# Nanobody recognition of a xylanase inhibitor N-terminal domain-containing protein

The target was a xylanase inhibitor N-terminal domain-containing protein from the BOP clade of grasses, possibly represented here by just one domain.

Target sequence: MESKLQIISAFLLLFCLCRRGEALCSLSDLVVTQTTVPGQIADEPFYHVTVENRCICTQTDVKLSCAGFDSPMHVDPSIIRRDGDLCTLNDGGPVTNDRTVSFYYAGKTRVSFAPVSSTISCS

Its site combined a strand surface, including Phe46, His48, Val101, Ser102 and Tyr104, with loops around Val37–Ala42, Pro72–Ile79 and Asn90–Thr100. The binder was a 116-residue nanobody.

Starting nanobody: QVQLQESGGGLVQAGGSLRLSCAASGNISSFNFVGWYRQAPGKEREFVAGIFNGNTLYADSVKGRFTISRDNAKNTVYLQMNSLKPEDTAVYYCAAQRYGSAYDYWGQGTQVTVSS

Predicted structure:
């Protein structure tokens, strides 16, 4: 009797922790950092953009605002792909807590990438 | 997936030279980016040198002193570090990104210590 209650209590606690993790995750846990990489590609400044997920839950289908993103060099569309003023990161694939996603681009002006939407998945 | 193993770090006097190596488990010719970052104690990790789409890039602080190269046949990336200064003291990390994937791969790092 007591052992079953302890097992049930432990299971309920684990379930609550999973739900709490989901409730604590939001789009704002995607942190975008952009730095100028020394040098130039095709006579334009070169940039490195990283997207870090600070939440334990995975975020997928990440869209970034990317108005003015027009890279004259080849940019792998599976890494970053523009559709209007939105860009799909990693072909909609996961950005996990322990793996940053990054891309490089060249351009006359720095593009202001910011998270717009994502799907949050805990488990 | 991709495993990266750095070597060649150590203790060297100012003005000396070291060559770092990064051996990759995957085919390095498929890398969109391969390069070196470093992190000194209490500081953020910073870009040192890289090869992106055949273009070599260097941080201003190392330009003219460091040379990045790769040998696709040996699946290895090199960082030749000359005229070393105490401010070059850091853990040096190899980093890579393959075509078709936005994920970054990192080695475990190798310590470089430059004494005055």
């Amino acid at each position: 009797m007591e052992s079953k209650l302890q097992i049930i209590s432990a299971f309920l606690l684990l379930f609550c922790l999973c739900r709490r993790g989901e409730a604590l995750c939001s789009l704002s846990d995607l942190v975008v950092t952009q730095t100028t990489v020394p040098g130039q590609i095709a006579d334009e400044p070169f940039y490195h953009v990283t997207v870090e997920n600070r939440c334990i839950c995975t975020q997928t289908d990440v869209k970034l605002s990317c108005a003015g993103f027009d890279s004259p060099m080849h940019v792998d569309p599976s890494i970053i792909r523009r559709d209007g003023d939105l860009c799909t990161l990693n072909d909609g694939g996961p950005v996990t807590n322990d793996r940053t996603v990054s891309f490089y681009y060249a351009g006359k002006t720095r593009v202001s990438f910011a998270p717009v939407s994502s799907t949050i998945s805990c488990s | 997936q991709v495993q990266l193993q750095e070597s060649g770090g150590g203790l060297v006097q100012a003005g000396g030279s070291l060559r770092l190596s990064c051996a990759a488990s995957g085919n390095i010719s498929s890398f969109n980016f391969v390069g070196w970052y470093r992190q000194a104690p209490g500081k953020e990790r910073e870009f040192v040198a890289g090869i992106f789409n055949g273009n070599t890039l260097y941080a201003d602080s190392v330009k003219g002193r460091f040379t990045i190269s790769r040998d696709n046949a040996k699946n290895t990336v090199y960082l030749q570090m000359n005229s070393l200064k105490p401010e070059d003291t850091a853990v040096y990390y190899c980093a890579a990104q393959r075509y078709g994937s936005a994920y970054d791969y990192w080695g475990q790092g190798t310590q470089v210590t430059v004494s005055s």

Both chains are numbered sequentially, without an antibody numbering scheme. All structures were computed, and every outcome is a prediction drawn from a modelled interface, not a measurement.

Initially, the binder's Phe52 and Leu57 in CDR2 lay against target Phe46, while its CDR3 formed hydrogen bonds with target Asp76, Asn90, Arg99 and Ser102. Each candidate carried edits to the nanobody and was compared with the parent sequence, the top-ranked design at that point.

## 1. N53D

The CDR2 edit N53D left predicted affinity about the same. Binder Asn53 had only grazed target Met73 and His74, whereas aspartate rested against His74 and hydrogen-bonded to it. Elsewhere, binder Tyr37 gained a hydrogen bond to target Tyr104, and binder Tyr105 lost one to target Arg99. These changes may have offset each other, and the edit was not kept.

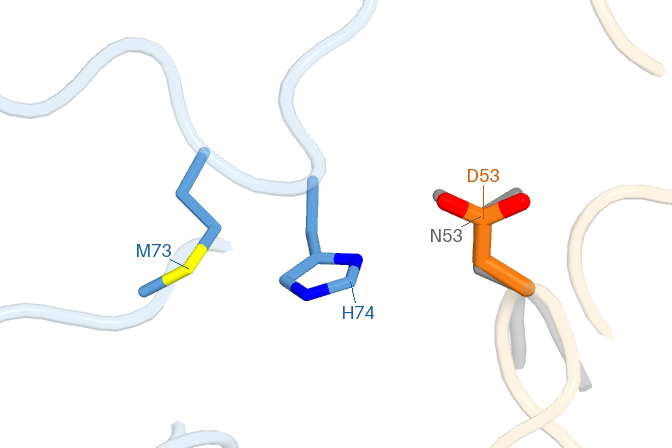
N53D beside target Met73 and His74, with the old side chain in gray, the new one in orange and target residues in blue. These views use one predicted model apiece and draw its polar contacts as dashes; the text follows the consensus of the predictions, so the two can differ.

## 2. Y58W/G100S/Y103W

Y58W in CDR2, combined with G100S/Y103W in CDR3, ranked worse. Binder Tyr103 had hydrogen-bonded to target Asn90 and the Pro94 backbone. Tryptophan, which has no hydroxyl, lost those bonds but still lay against target Arg99 and Val101. The backbone bond from binder position 100 moved from target Asp76 to Ser78, while position 58 stayed peripheral. Losing the tyrosine was a plausible cause, though this candidate did not isolate it.

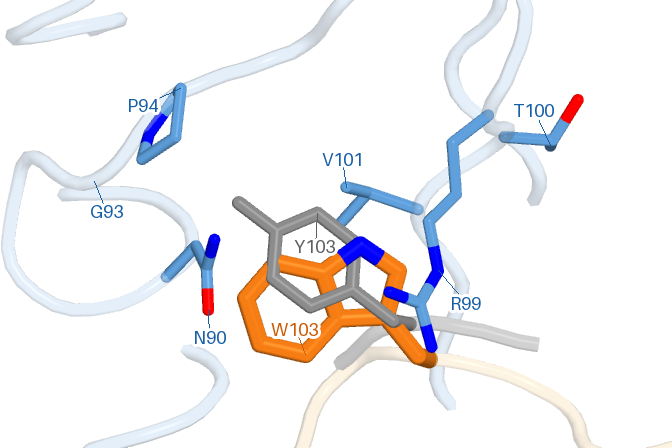
Y103W among target Asn90, Pro94, Arg99 and Val101.

## 3. Y103M

On its own, Y103M was predicted to impair binding. Methionine retained contact with target Arg99 but gave up the tyrosine's interactions with Asn90, Pro94 and Val101, and binder Tyr105 lost its hydrogen bond to target Arg99. A flexible nonpolar chain was apparently a poor substitute for a broad ring with a polar tip.

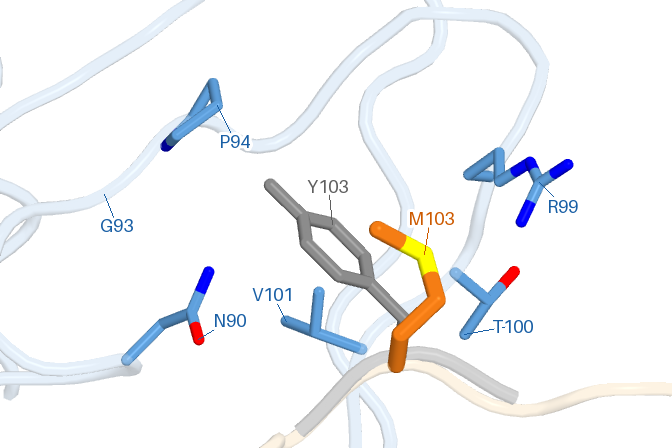
Y103M with target Asn90, Pro94, Arg99 and Val101.

## 4. F52L

With F52L in CDR2, the ranking was essentially unchanged. Leucine preserved the contacts with target Phe46 and Tyr104 but lost Met73, and binder Tyr37 gained a hydrogen bond to target Tyr104. This aromatic patch seemed able to accept an aliphatic partner. With no advantage to the edit, Phe52 stayed.

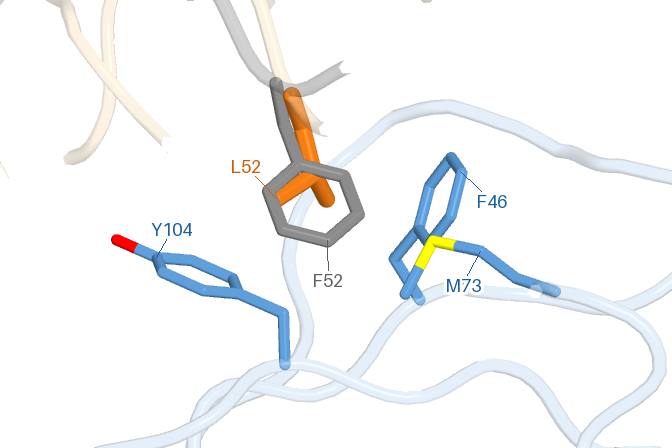
F52L facing target Phe46, Met73 and Tyr104.

## 5. A102T

The CDR3 edit A102T made the nanobody far less likely to bind, by the model. Binder Ala102 had nestled against target Ile79, Asn90 and Val101 while forming a backbone-to-backbone hydrogen bond with target Ser102. The threonine candidate could not be placed reliably, so its contacts were unknown. Threonine branches at the β-carbon, right beside the backbone, and may have crowded this close pairing.

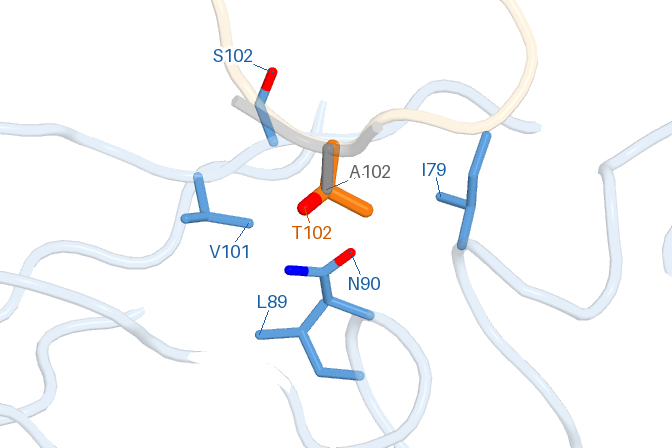
A102T near target Ile79, Asn90, Val101 and Ser102.

## 6. Y58S

Y58S made no appreciable difference to predicted binding. Tyrosine and serine at this CDR2 position both merely brushed target Pro38, suggesting that the ring contributed little. The parent sequence was retained.

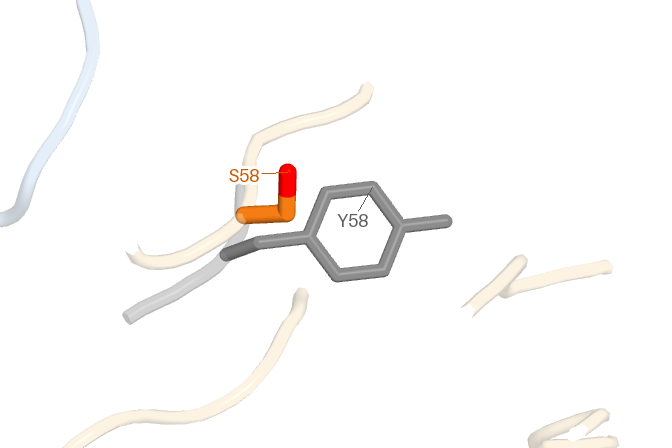
Y58S, with no target residue near enough to be drawn.

## 7. R98P

Predicted affinity rose with R98P in CDR3, and this candidate became the parent sequence. Binder Arg98 had made only glancing contact with target Ile79, and proline made no consistent contact at all. The gains lay elsewhere: binder Asn32 settled against target Asp76 and hydrogen-bonded to it, and binder Tyr37 bonded to target Tyr104. Because proline restricts backbone rotation, it may have helped indirectly by holding CDR3 in a suitable shape.

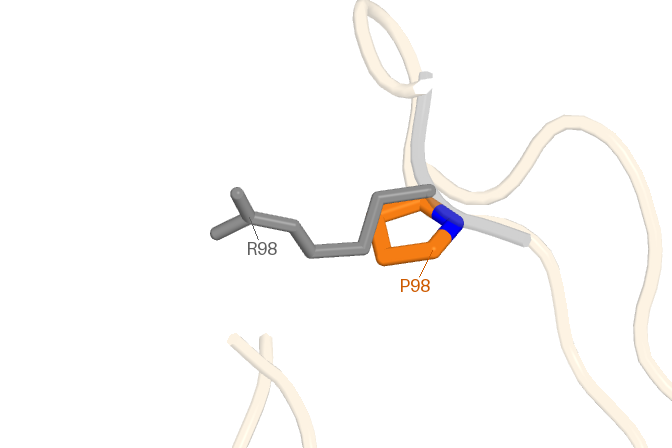
R98P, with no target residue within drawing range.

## 8. N55Y

The CDR2 edit N55Y ranked about level with the parent sequence and was not adopted. Tyrosine kept the asparagine's contact with target Ile41 and also reached His74, as did binder Phe52. However, binder Asn32 lost its hold on target Asp76, and binder Tyr37 its bond to target Tyr104. The larger ring fitted, but its gains were perhaps cancelled by those losses.

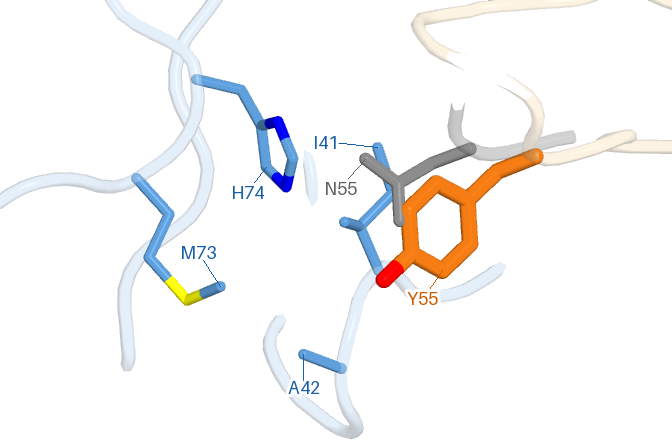
N55Y alongside target Ile41, Met73 and His74.

## 9. D104I

The modelled interface improved with D104I in CDR3. Binder Asp104 had hydrogen-bonded to target Ser102, whereas isoleucine lay against both Ser102 and Tyr104 of the target. Binder Gln97 lost a hydrogen bond to target Ser102, and binder Ala102 lost contact with target Ile79. Covering this strand surface with a compact nonpolar group probably outweighed those losses, and avoided the cost of stripping water from a carboxylate. The parent sequence now carried R98P/D104I.

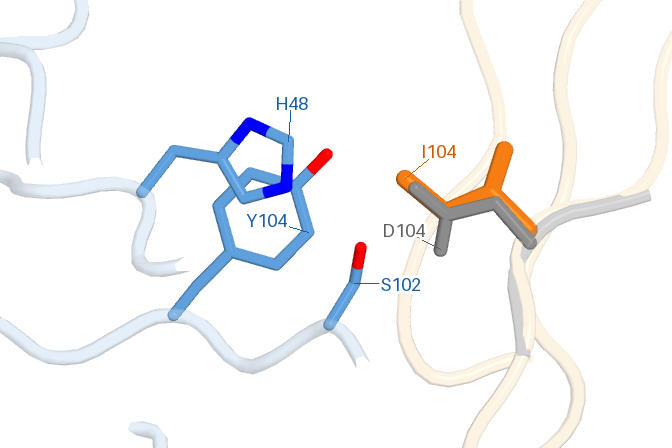
D104I over target His48, Ser102 and Tyr104.

## 10. N32Y/L57N/I104E

N32Y/L57N/I104E, with an edit in each CDR, ranked far worse. Binder Asn32 had no persistent contact in the current parent's model, and tyrosine there bonded to the target His74 backbone. Binder Glu104 hydrogen-bonded to target His48, Ser102 and Tyr104. Meanwhile, Asn57 only skimmed target Gly39, Gln40, Ile41 and Phe46, where leucine had fitted closely, and binder Tyr99 left target Asp76. The new hydrogen bonds apparently could not repay the lost packing, although no single edit could be blamed.

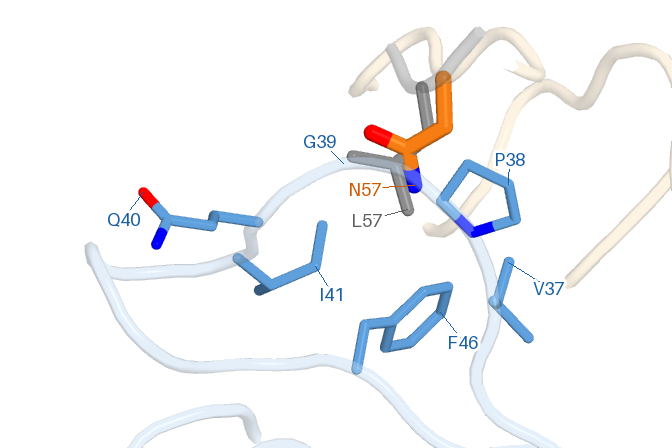
L57N beside target Gly39, Gln40, Ile41 and Phe46.

## 11. F52L/A102V/Y105Q

Predicted affinity fell sharply with F52L/A102V/Y105Q. Binder Leu52 still met target Phe46 and Tyr104, and position 105 remained at the fringe of target Arg99. Binder Val102 kept the backbone bond to target Ser102 and the contact with Val101, adding Ile79 and Asn90. These contacts did not explain the fall. F52L had been neutral in an earlier parent and valine is β-branched like threonine, so A102V was a reasonable but unproven suspect.

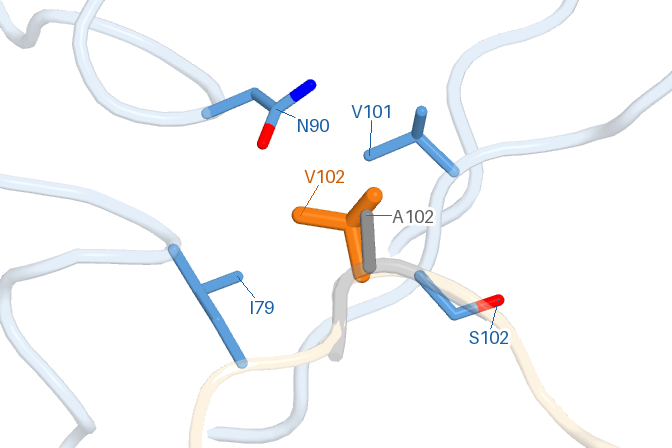
A102V among target Ile79, Asn90, Val101 and Ser102.

## 12. L57V

L57V had little effect on predicted binding. The shorter CDR2 side chain still rested on target Gly39 and Ile41 but no longer on Gln40 or Phe46. A smaller nonpolar residue seemed sufficient for this loop, and the parent sequence stood.

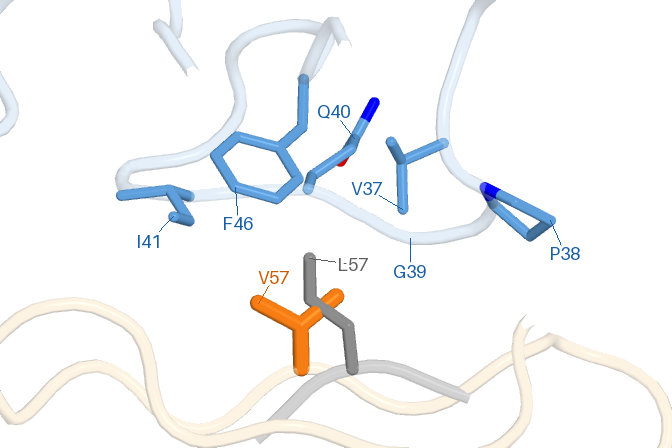
L57V with target Gly39, Gln40, Ile41 and Phe46.

## 13. Y103D

The modelled interface deteriorated severely with Y103D. In the parent sequence, binder Tyr103 lay along target Arg99 and Thr100, and aspartate exchanged that packing for a salt bridge to Arg99. Together with Y103M, this suggested that the ring's broad surface mattered more than pairing with the arginine's charge.

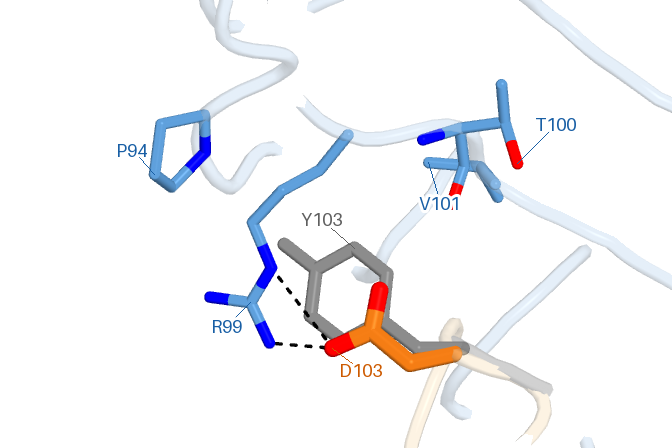
Y103D next to target Arg99 and Thr100.

## 14. I104M

I104M was predicted to impair binding greatly. Methionine kept contact with target Tyr104 but lost Ser102, even as binder Ala102 regained target Ile79 and binder Tyr103 regained target Val101. Nonpolar character alone was evidently insufficient. Isoleucine's compact, branched shape may have suited the strand better than a long flexible chain, though the contacts hardly accounted for so large a drop.

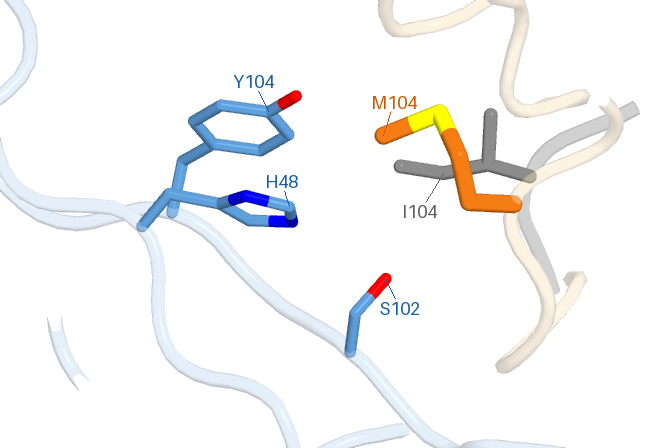
I104M above target His48, Ser102 and Tyr104.

## 15. Y99I/A102P/Y105R

The CDR3 combination Y99I/A102P/Y105R ranked much like the parent sequence and was not carried forward. Binder Ile99 largely lost the tyrosine's contact with target Asp76, and binder Arg105 brought a like charge close to target Arg99. Binder Pro102 preserved the backbone bond to target Ser102 and fitted against Ile79, Asn90 and Val101. It may have offset the other edits, and its tolerance suggested that the trouble with threonine and valine lay in shape more than size.

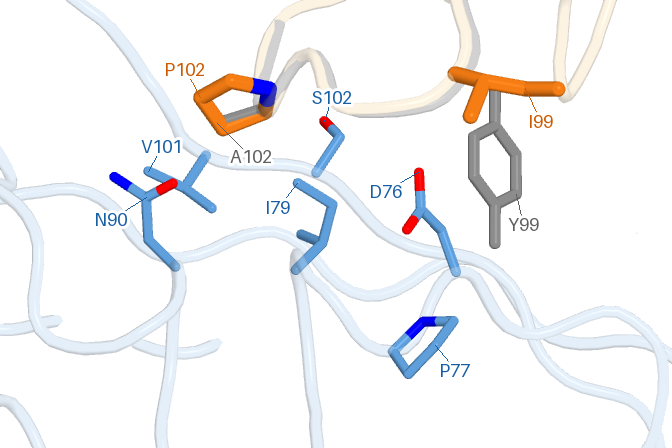
A102P and Y99I with target Asp76, Ile79, Asn90, Val101 and Ser102.

## 16. L57M/S101G/Y105F

By the model, L57M/S101G/Y105F was much less likely to bind. Binder Met57 met the same target residues as leucine: Gly39, Gln40, Ile41 and Phe46. In CDR3, position 101 remained marginal to target Asp76 and Ile79, and position 105 to target Arg99. The contacts offered no explanation. Glycine might have loosened the loop, but that edit was not tested separately.

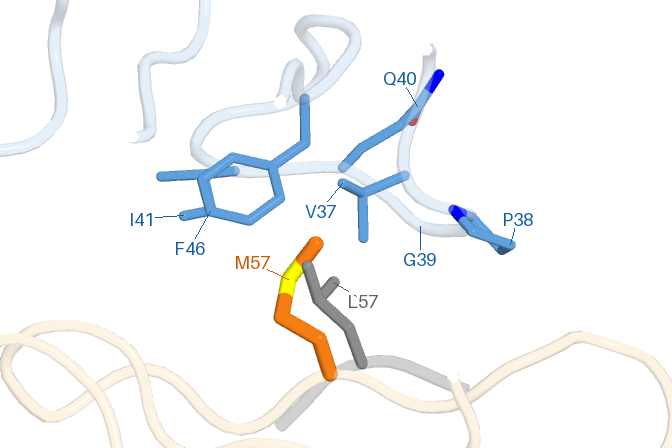
L57M against target Gly39, Gln40, Ile41 and Phe46.

## 17. N32Q/F52L/L57I

N32Q/F52L/L57I brought a steep fall in predicted affinity. No dependable binding arrangement emerged, so the new contacts could not be read. In the parent sequence, binder Phe52 and Leu57 both leaned on target Phe46, and changing them together may have disturbed that shared patch. The CDR1 edit N32Q could also have contributed.

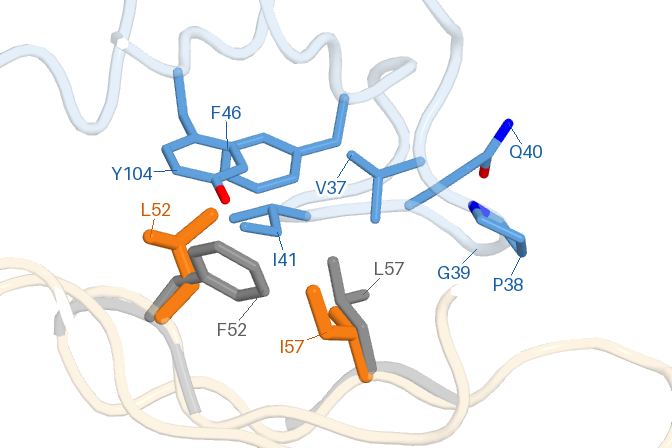
L57I and F52L, superimposed on the parent's pose, near target Ile41, Phe46 and Tyr104.

## 18. V34M/N55Y/L57V

V34M/N55Y/L57V was predicted to improve binding and replaced the parent sequence. Binder Tyr55 added target Met73 to the existing Ile41 contact, while binder Val57 lay against target Gly39, Ile41 and Phe46. Neither valine nor methionine at CDR1 position 34 engaged the target consistently. N55Y and L57V had each been neutral alone, so the gain might have come from pairing a larger side chain with a smaller neighbour, from an indirect effect of Met34, or from both.

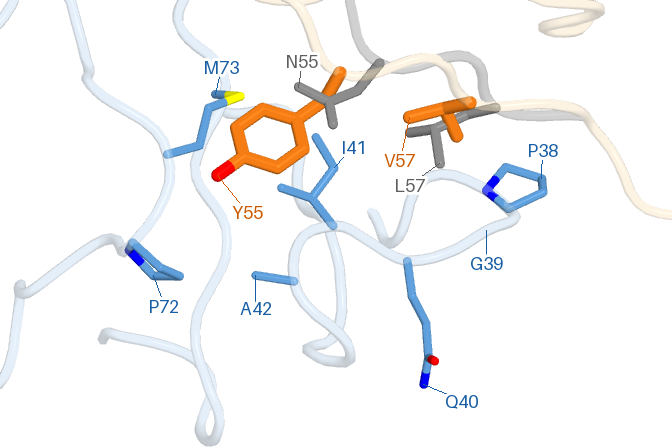
L57V and N55Y with target Gly39, Ile41 and Met73.

## What the predictions favored at this site

The best design overall carried V34M/N55Y/L57V/R98P/D104I. It ranked far better than the starting nanobody, and its interface was predicted with confidence.

Final nanobody: QVQLQESGGGLVQAGGSLRLSCAASGNISSFNFMGWYRQAPGKEREFVAGIFNGYTVYADSVKGRFTISRDNAKNTVYLQMNSLKPEDTAVYYCAAQPYGSAYIYWGQGTQVTVSS

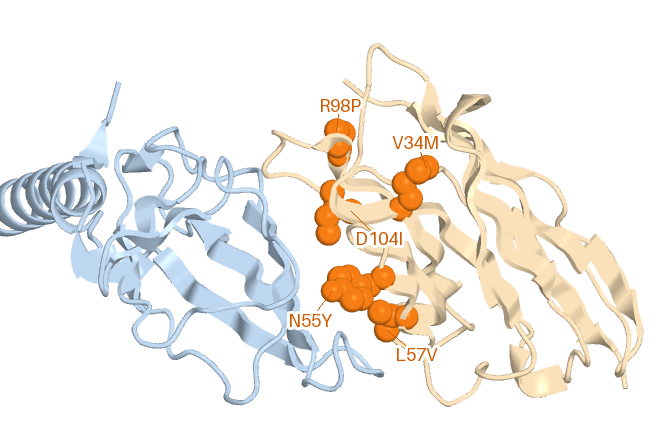
The final complex, with the target in pale blue, the binder in pale orange and side chains that differ from the start as orange spheres.

The predictions favored a CDR3 fitted closely to the target strand around Ser102. That meant alanine at binder position 102 to pair with the target backbone, tyrosine at 103 along target Arg99 and Thr100, and isoleucine at 104 over target Ser102 and Tyr104. Proline was favored at binder position 98, presumably for loop shape, and was tolerated at 102 in one combination.

In CDR2, the model favored nonpolar cover for target Ile41, Phe46, Met73 and Tyr104, supplied by binder Phe52, Tyr55 and Val57. Hydrogen bonds completed the final interface, including those from binder Asn32 and Gly100 to target Asp76 and from binder Tyr37 to target Tyr104.

The predictions argued against β-branched residues at binder position 102, replacing the tyrosine at 103, and methionine or acidic residues at 104. On this target, an added hydrogen bond or salt bridge did not rescue predicted binding when it came at the expense of well-fitted packing.